Interviewer: One loop phenylalanine on our target, the bacterial heat shock protein HspQ, meets both chains of the starting antibody Fv.

The target is: MMSEAKFTIGQIVYHQLFNYRGVIVDVDYKFLGSDEWYKHVARSRPPKDQPWYHVLVNNAVHQTYVAERNLACSEEQQQPIHHPLLNHYFKGMEKGCYQLKTQNN

The starting binder is: VH: EVQLAESGGGLVQPGGSLRLSCAASGFTIGDYNMHWVRQVTGNGLEWVSTILPLGITFYSDSVKGRFTVSRENAKNALFLQINGLRAGDTAVYYCARLVLGDELLEILWGRGTLVTVSS VL: DIQMTQSPSSLSASLGDRVTITCRASQTVDNLLNWYQQKPGKAPKLLIYGSSFLAIGVPSRFSGSGSGTDFTLTISSLQPEDFATYYCQQLNLLMLMTFGQGTRLEIK

Predicted complex (target, then binder):
Amino acid sequence: MMSEAKFTIGQIVYHQLFNYRGVIVDVDYKFLGSDEWYKHVARSRPPKDQPWYHVLVNNAVHQTYVAERNLACSEEQQQPIHHPLLNHYFKGMEKGCYQLKTQNN
Amino acid sequence: EVQLAESGGGLVQPGGSLRLSCAASGFTIGDYNMHWVRQVTGNGLEWVSTILPLGITFYSDSVKGRFTVSRENAKNALFLQINGLRAGDTAVYYCARLVLGDELLEILWGRGTLVTVSS
Amino acid sequence: DIQMTQSPSSLSASLGDRVTITCRASQTVDNLLNWYQQKPGKAPKLLIYGSSFLAIGVPSRFSGSGSGTDFTLTISSLQPEDFATYYCQQLNLLMLMTFGQGTRLEIK
């Protein structure tokens, strides 16, 4: 069975190792990156069979890919995220959670 | 092997132009934030420019309007067009790949290419 | 704009000494602060990332600490291979890769 994700798209999170805030833009219910990436940047070998998240890093231009166990809920959910790609994904923030733009489908 | 190799540096007169190249091997350059950083001989490092996977670009104030960063995915290469060169632009120019990963930050540097602006 | 100021600008020390180099940001920043070592004629080498995490292959005598505006790099027992120039670097939106001006460490 697929693992349930602890965090959702638009949620503001905190990276427990690097101590940055970020906003989730996508969720993979298992690791979908390359073996090379995993070996180089996932030092403690977080489980691949649990959720991994695409995150816009606050006050940076970086987007990264983070294992669930390295994330926590942000203590300051009402504080906005500053990222040049924020408005590419989101139309605004409601109740401390960013809302995806509407797609025409 | 993951590598970056810069080229295109040289001697140029003030007001001149050069096109710097950075060839990537062992990875797809278009998937990463790519950077240009320069170093005046015997002195500190100065960030010059950044290009993101989606093509968004950033420049330091010292080069804005004169320098243009670009990427050609078919060639797996990063470029920096440097125009209106001044004596203060004399430096070794590095390309770099900086990755903020899940638990580790990695940076890959090229060997650098020297740009000399003669007075 | 955020500026990163290192001190001292140069330092002489003996083998076995404990060495501390500081980096101050002009405003409060995230802990996305790195330390690099650079030897003459070579590209910079990452030592510390995220203010306190040791990069792969870096000896445990190197350590980093700090938050907010003040950050330190410490070498607990100076070795001959440690003479180099050291740079701090902040990743941030406005300056993307902001470097300190460097600290040259010389062995007596």

What surrounds that residue?

Designer: That is target F18, numbering sequentially along each chain rather than by an antibody scheme. Heavy-chain L100 and light-chain L32, Y49 and F53 rest against it. All structures and binding outcomes here are computed, so they are informed guesses rather than measurements.

Interviewer: The first round has heavy-chain L to V at position 52, L to I at position 98 and L to P at position 100. Does affinity go up or down?

Designer: Far down, by prediction. In the baseline, heavy-chain L52 touches target V61, L98 grazes target H62, and L100 lies against target F18, V57 and H62, its backbone hydrogen-bonding to T64. The variant has no reliable placement. Proline restricts the backbone and lacks an amide hydrogen, making it a suspect, though not an isolated one.

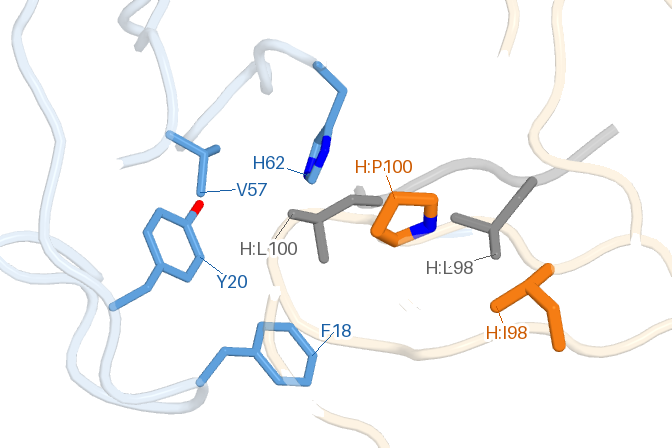
Heavy-chain L to P at position 100 and L to I at position 98, with old side chains gray, new ones orange, and target F18, Y20, V57 and H62 blue. These views use one predicted model apiece and draw its polar contacts as dashes; the text goes by what most predictions agree on, which may be fewer bonds.

Interviewer: Gain, loss or no change from heavy-chain D to R at position 102 and L to E at position 104?

Designer: A large predicted loss. Heavy-chain D102 fits against target W52, V66 and A67 and hydrogen-bonds to N70, while heavy-chain L104 covers target V41 and R43. No dependable complex emerges afterward. A long, positive arginine may not fit the aspartate's niche, and glutamate puts charge beside a valine.

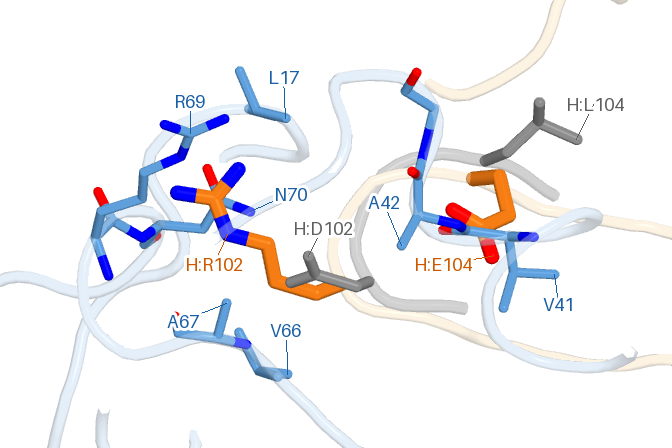
Heavy-chain D to R at position 102 and L to E at position 104, overlaid on the earlier pose near target V41, R43, A67 and N70.

Interviewer: How's binding affected by heavy-chain L to Y at position 98 and light-chain F to D at position 53?

Designer: Negatively, the prediction says. Heavy-chain residue 98 only brushes target H62 either way. Light-chain F53 covers target L17 and F18, whereas aspartate makes no lasting contact, so uncovering that hydrophobic patch is a plausible cost.

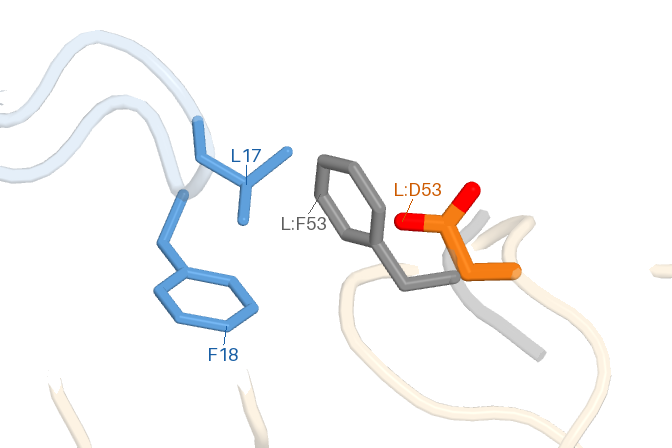
Light-chain F to D at position 53, beside target L17 and F18.

Interviewer: Do heavy-chain L to F at position 52 and E to L at position 103, with light-chain N to E at position 92, reduce the hold?

Designer: Yes, the predicted hold is greatly reduced. Heavy-chain E103 hydrogen-bonds to target S44, N70 and the backbone of R43, a network leucine's side chain cannot supply. But the variant's position is uncertain, and the other changes, near target V61 and N59, may contribute.

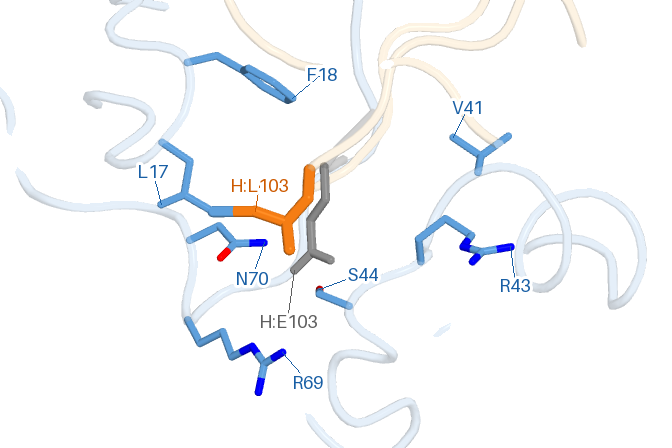
Heavy-chain E to L at position 103, among target L17, R43, S44 and N70.

Interviewer: What happens with heavy-chain P to L at position 53 and L to F at position 54?

Designer: Predicted binding improves, and this becomes the baseline. The proline has no stable contact, but leucine reaches target Q63. Phenylalanine keeps its predecessor's contact with target L85 and adds H88 and Y89, a ring-rich patch that plausibly suits an aromatic partner. Either change, or both, could be responsible.

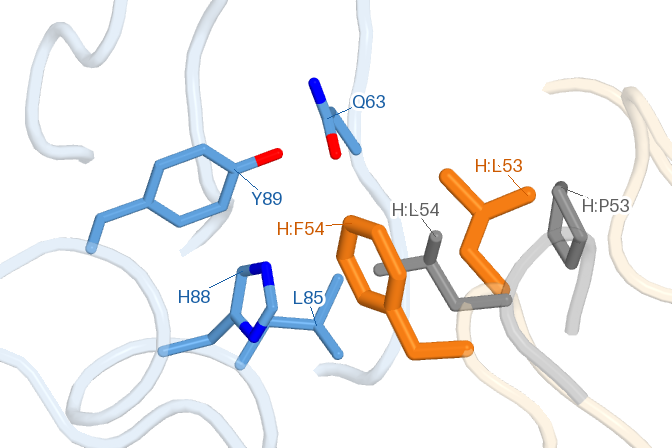
Heavy-chain P to L at position 53 and L to F at position 54, with target Q63, L85, H88 and Y89.

Interviewer: Do heavy-chain L to K at position 52 and F to Y at position 54 push affinity up or down?

Designer: Sharply down, as modelled. Heavy-chain L52 sits on target V61 and P84, and heavy-chain F54 on target L85, H88 and Y89. Burying a charge or a hydroxyl there may be costly, though there is no trustworthy new pose to check.

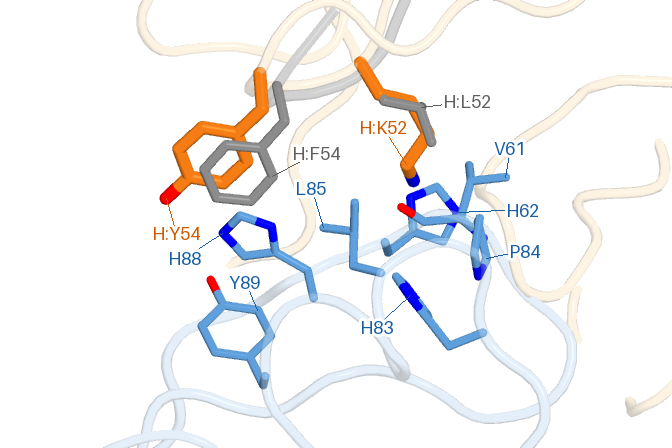
Heavy-chain L to K at position 52 and F to Y at position 54, overlaid on the earlier pose near target V61, P84, L85 and Y89.

Interviewer: Gain, loss or no change from heavy-chain L to T at position 98 and light-chain N to Y at position 31?

Designer: A large computed loss. Threonine gives up a faint touch on target H62, while tyrosine, unlike the asparagine, packs and hydrogen-bonds there. Meanwhile heavy-chain L52 and F58 leave target P84, and heavy-chain N33 loses its bond to target V61. The new contacts seem to come at the expense of existing ones.

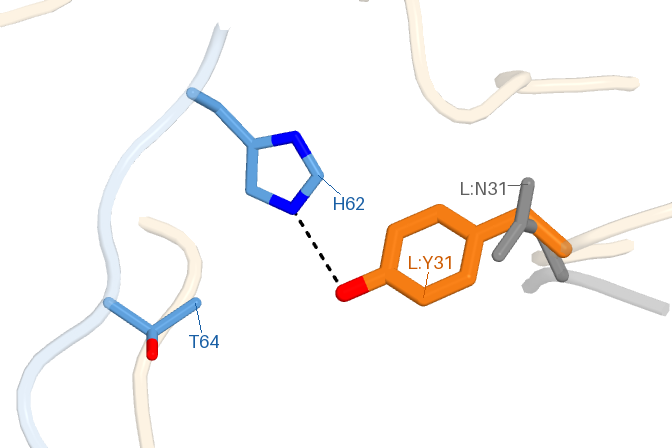
Light-chain N to Y at position 31 near target H62 and T64, with the old binder overlaid on the new pose.

Interviewer: How's binding affected by light-chain L to I at position 32 and N to M at position 92?

Designer: Negatively, by prediction. In this baseline, light-chain L32 has no persistent contact, and isoleucine gains none. The asparagine skims target N59 and A60, the methionine only N59. Those small differences don't explain the decline.

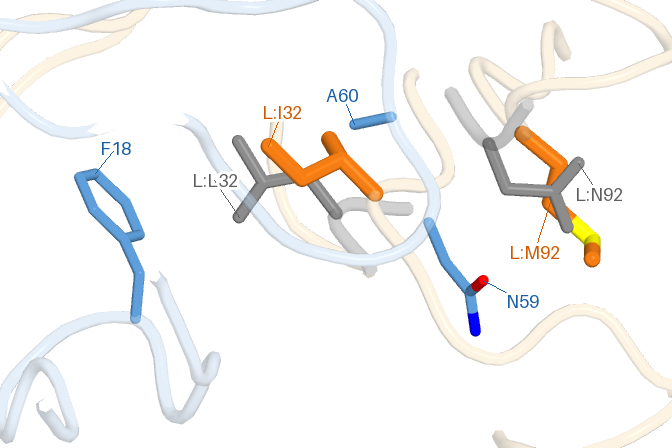
Light-chain L to I at position 32 and N to M at position 92, near target F18, N59 and A60.

Interviewer: Do heavy-chain F to L at position 54 and G to A at position 101 loosen the hold?

Designer: Yes, the modelled hold is much weaker. Leucine loses the ring's contacts with target L85, H88 and Y89. The glycine lies close to target F18, W37, V41 and T64; alanine presses on V41, and heavy-chain L100 and D102 lose bonds to target T64 and H15. The added methyl may displace the loop, compounding the ring's removal.

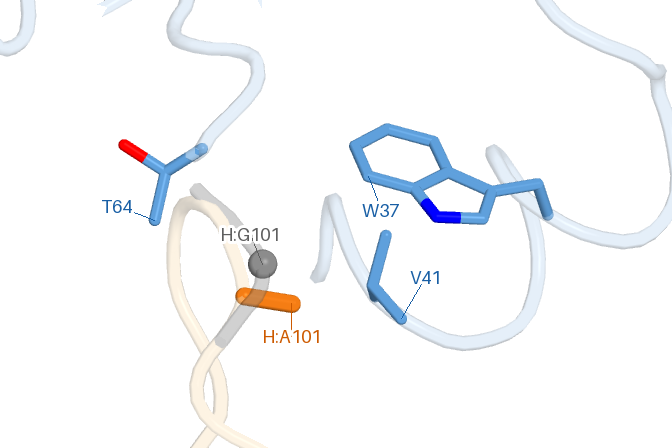
Heavy-chain G to A at position 101, beside target W37, V41 and T64.

Interviewer: What happens when the binder carries heavy-chain L to T at position 100 and light-chain L to F at position 93?

Designer: Binding is expected to deteriorate badly. Threonine gains a hydrogen bond to the backbone of target Q63, but loses F18 and the backbone bond to T64. Phenylalanine stays against target N59 and A60, yet loses P84 and the backbone pairing with N59. Both leucines may help seat their backbones.

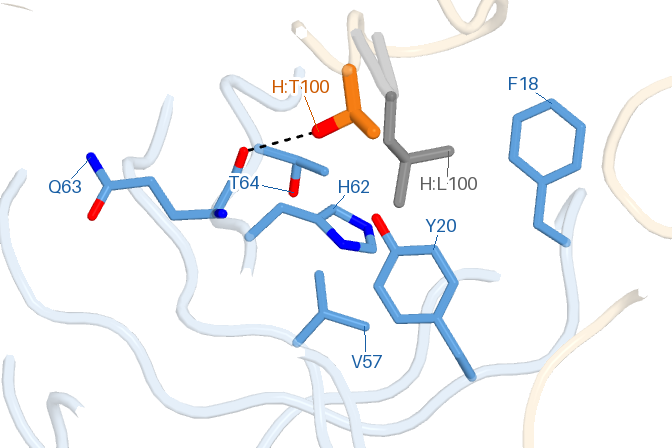
Heavy-chain L to T at position 100, with target F18, H62, Q63 and T64.

Interviewer: Is affinity pushed up or down by heavy-chain L to D at position 100 and light-chain L to Y at position 54?

Designer: Far down, as computed. Aspartate hydrogen-bonds to target H62 but also abandons F18 and the T64 backbone bond. The light-chain change loses a backbone bond to target R43. I infer that a polar contact poorly replaces hydrophobic packing at heavy-chain position 100.

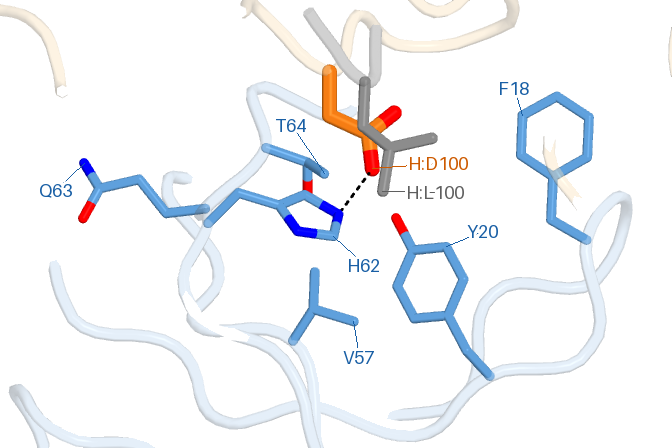
Heavy-chain L to D at position 100, with target F18, Y20, H62 and T64.

Interviewer: Gain, loss or no change from light-chain L to S at position 94 and M to S at position 95?

Designer: A predicted gain, so both serines join the baseline. Neither position consistently touches the target before or after, and the contacts don't explain the result. Small polar residues may simply suit this stretch of loop.

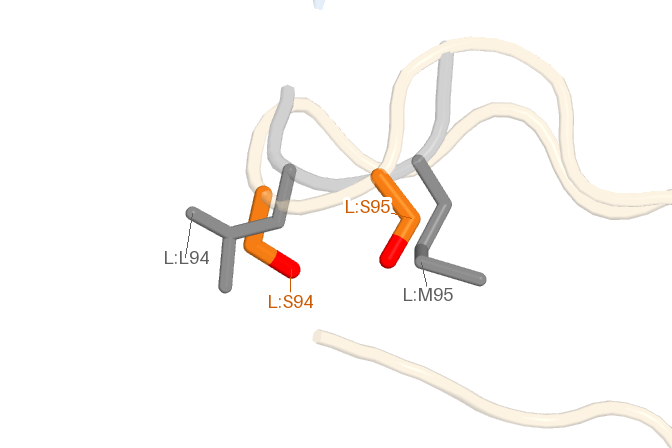
Light-chain L to S at position 94 and M to S at position 95, with no target residue near enough to draw.

Interviewer: How's binding affected by heavy-chain E to Y at position 103 and E to D at position 106?

Designer: Very negatively, in the prediction. Tyrosine lies against target L17, F18, R43 and S44, but lacks glutamate's hydrogen bonds to R43, S44 and N70. Heavy-chain residue 106 goes from grazing target W37 and H40 to resting on V41, and heavy-chain L100 loses target F18. Bulk seems a poor substitute for that polar network.

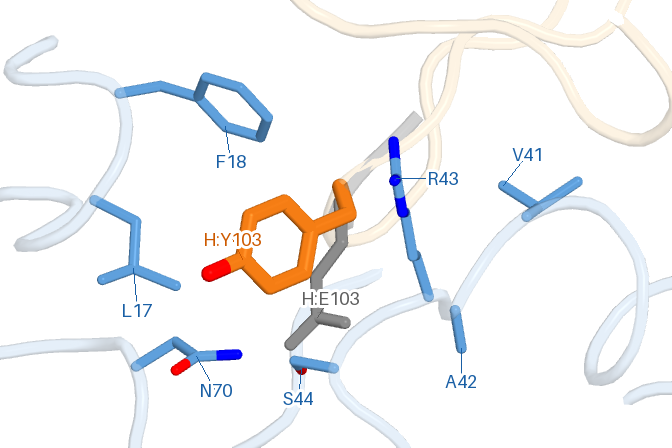
Heavy-chain E to Y at position 103, among target L17, F18, R43, S44 and N70.

Interviewer: Does heavy-chain E to T at position 106, with light-chain L to F at position 32 and N to T at position 92, reduce the hold?

Designer: No, the predicted hold becomes firmer, and all three enter the baseline. Phenylalanine reaches target Y20 and N59, where leucine has no settled contact, and light-chain N31 gains a bond to the backbone of target F18. Both threonines, like their predecessors, only graze the target. The ring is the likeliest contributor, but this round doesn't isolate it.

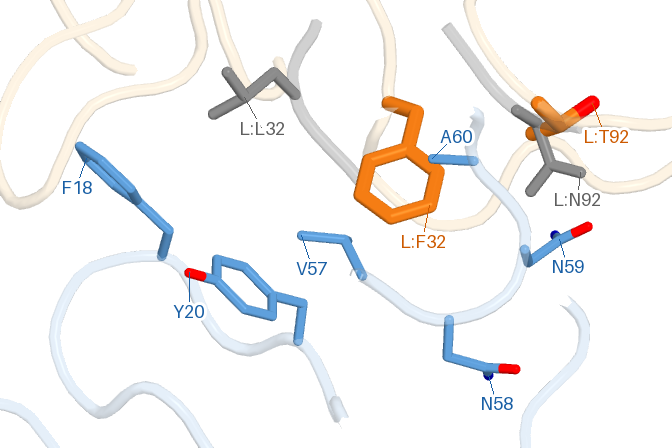
Light-chain L to F at position 32 and N to T at position 92, near target F18, Y20 and N59.

Interviewer: Do heavy-chain L to I at position 52 and light-chain L to Y at position 91 move affinity up or down?

Designer: Neither direction, the prediction suggests, so the baseline stays. Isoleucine keeps leucine's contacts with target V61, P84 and L85. Tyrosine trades glancing contacts with target N59 and A60 for packing on H62, while gains and losses elsewhere may cancel.

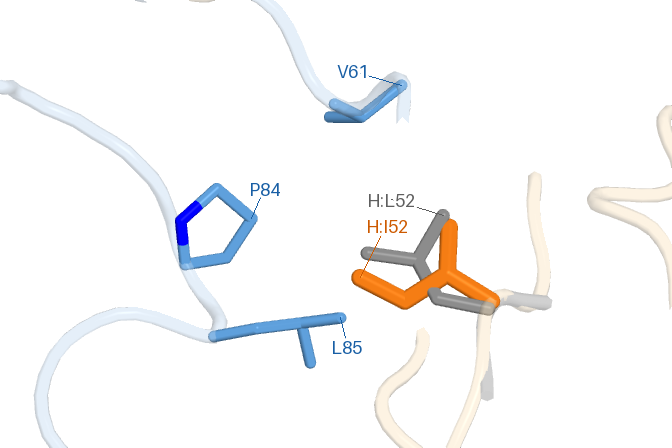
Heavy-chain L to I at position 52, against target V61, P84 and L85.

Interviewer: Gain, loss or no change from heavy-chain Y to H at position 32 and L to I at position 52, plus light-chain F to N at position 53?

Designer: No real change is predicted, and none is kept. Histidine loses tyrosine's bond to target E36 and packing on W37, while isoleucine again preserves its patch. Asparagine still touches target F18, unlike the earlier aspartate, so a ring seems optional there.

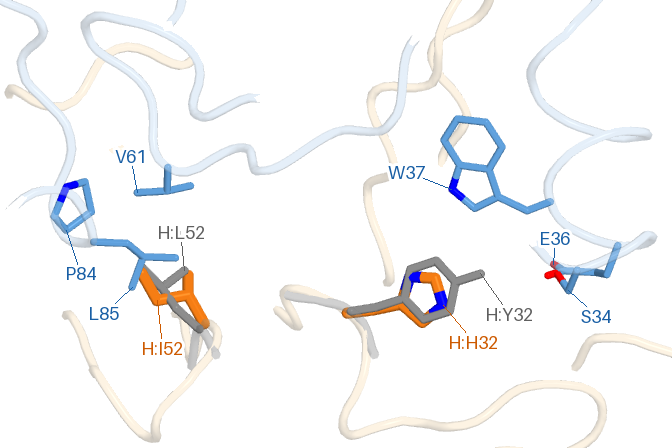
Heavy-chain Y to H at position 32 and L to I at position 52, with target E36, W37, V61, P84 and L85.

Interviewer: Which design comes out best?

Designer: The one from round fourteen, predicted to bind far better than the start. It carries heavy-chain L53, F54 and T106, and light-chain F32, T92, S94 and S95.

Its sequence is: VH: EVQLAESGGGLVQPGGSLRLSCAASGFTIGDYNMHWVRQVTGNGLEWVSTILLFGITFYSDSVKGRFTVSRENAKNALFLQINGLRAGDTAVYYCARLVLGDELLTILWGRGTLVTVSS VL: DIQMTQSPSSLSASLGDRVTITCRASQTVDNFLNWYQQKPGKAPKLLIYGSSFLAIGVPSRFSGSGSGTDFTLTISSLQPEDFATYYCQQLTLSSLMTFGQGTRLEIK

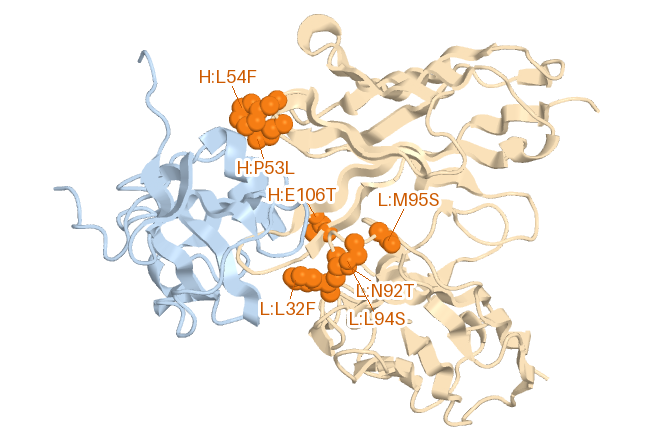
The final complex, with the target pale blue, the binder pale orange and side chains that differ from the start as orange spheres.

Interviewer: What does this target want from a binder?

Designer: The predictions favor a heavy-chain loop with hydrophobic L100 against target F18, Y20 and H62, tiny G101, acidic D102 and E103 bonding around target H15, S44 and N70, and L104 over target V41. They also favor leucine or isoleucine at heavy-chain position 52 for target V61 and P84, heavy-chain L53 by target Q63, and heavy-chain F54 against target L85, H88 and Y89.

On the light chain, they favor an aromatic at position 32 for target Y20, leucine at 93 along target N59 and P84, and serines at 94 and 95. Since changes come in groups, these preferences are inferences. The predictions argue against putting charge on the hydrophobic patches, replacing the acidic pair, or gaining a new contact at the cost of established packing and backbone hydrogen bonds.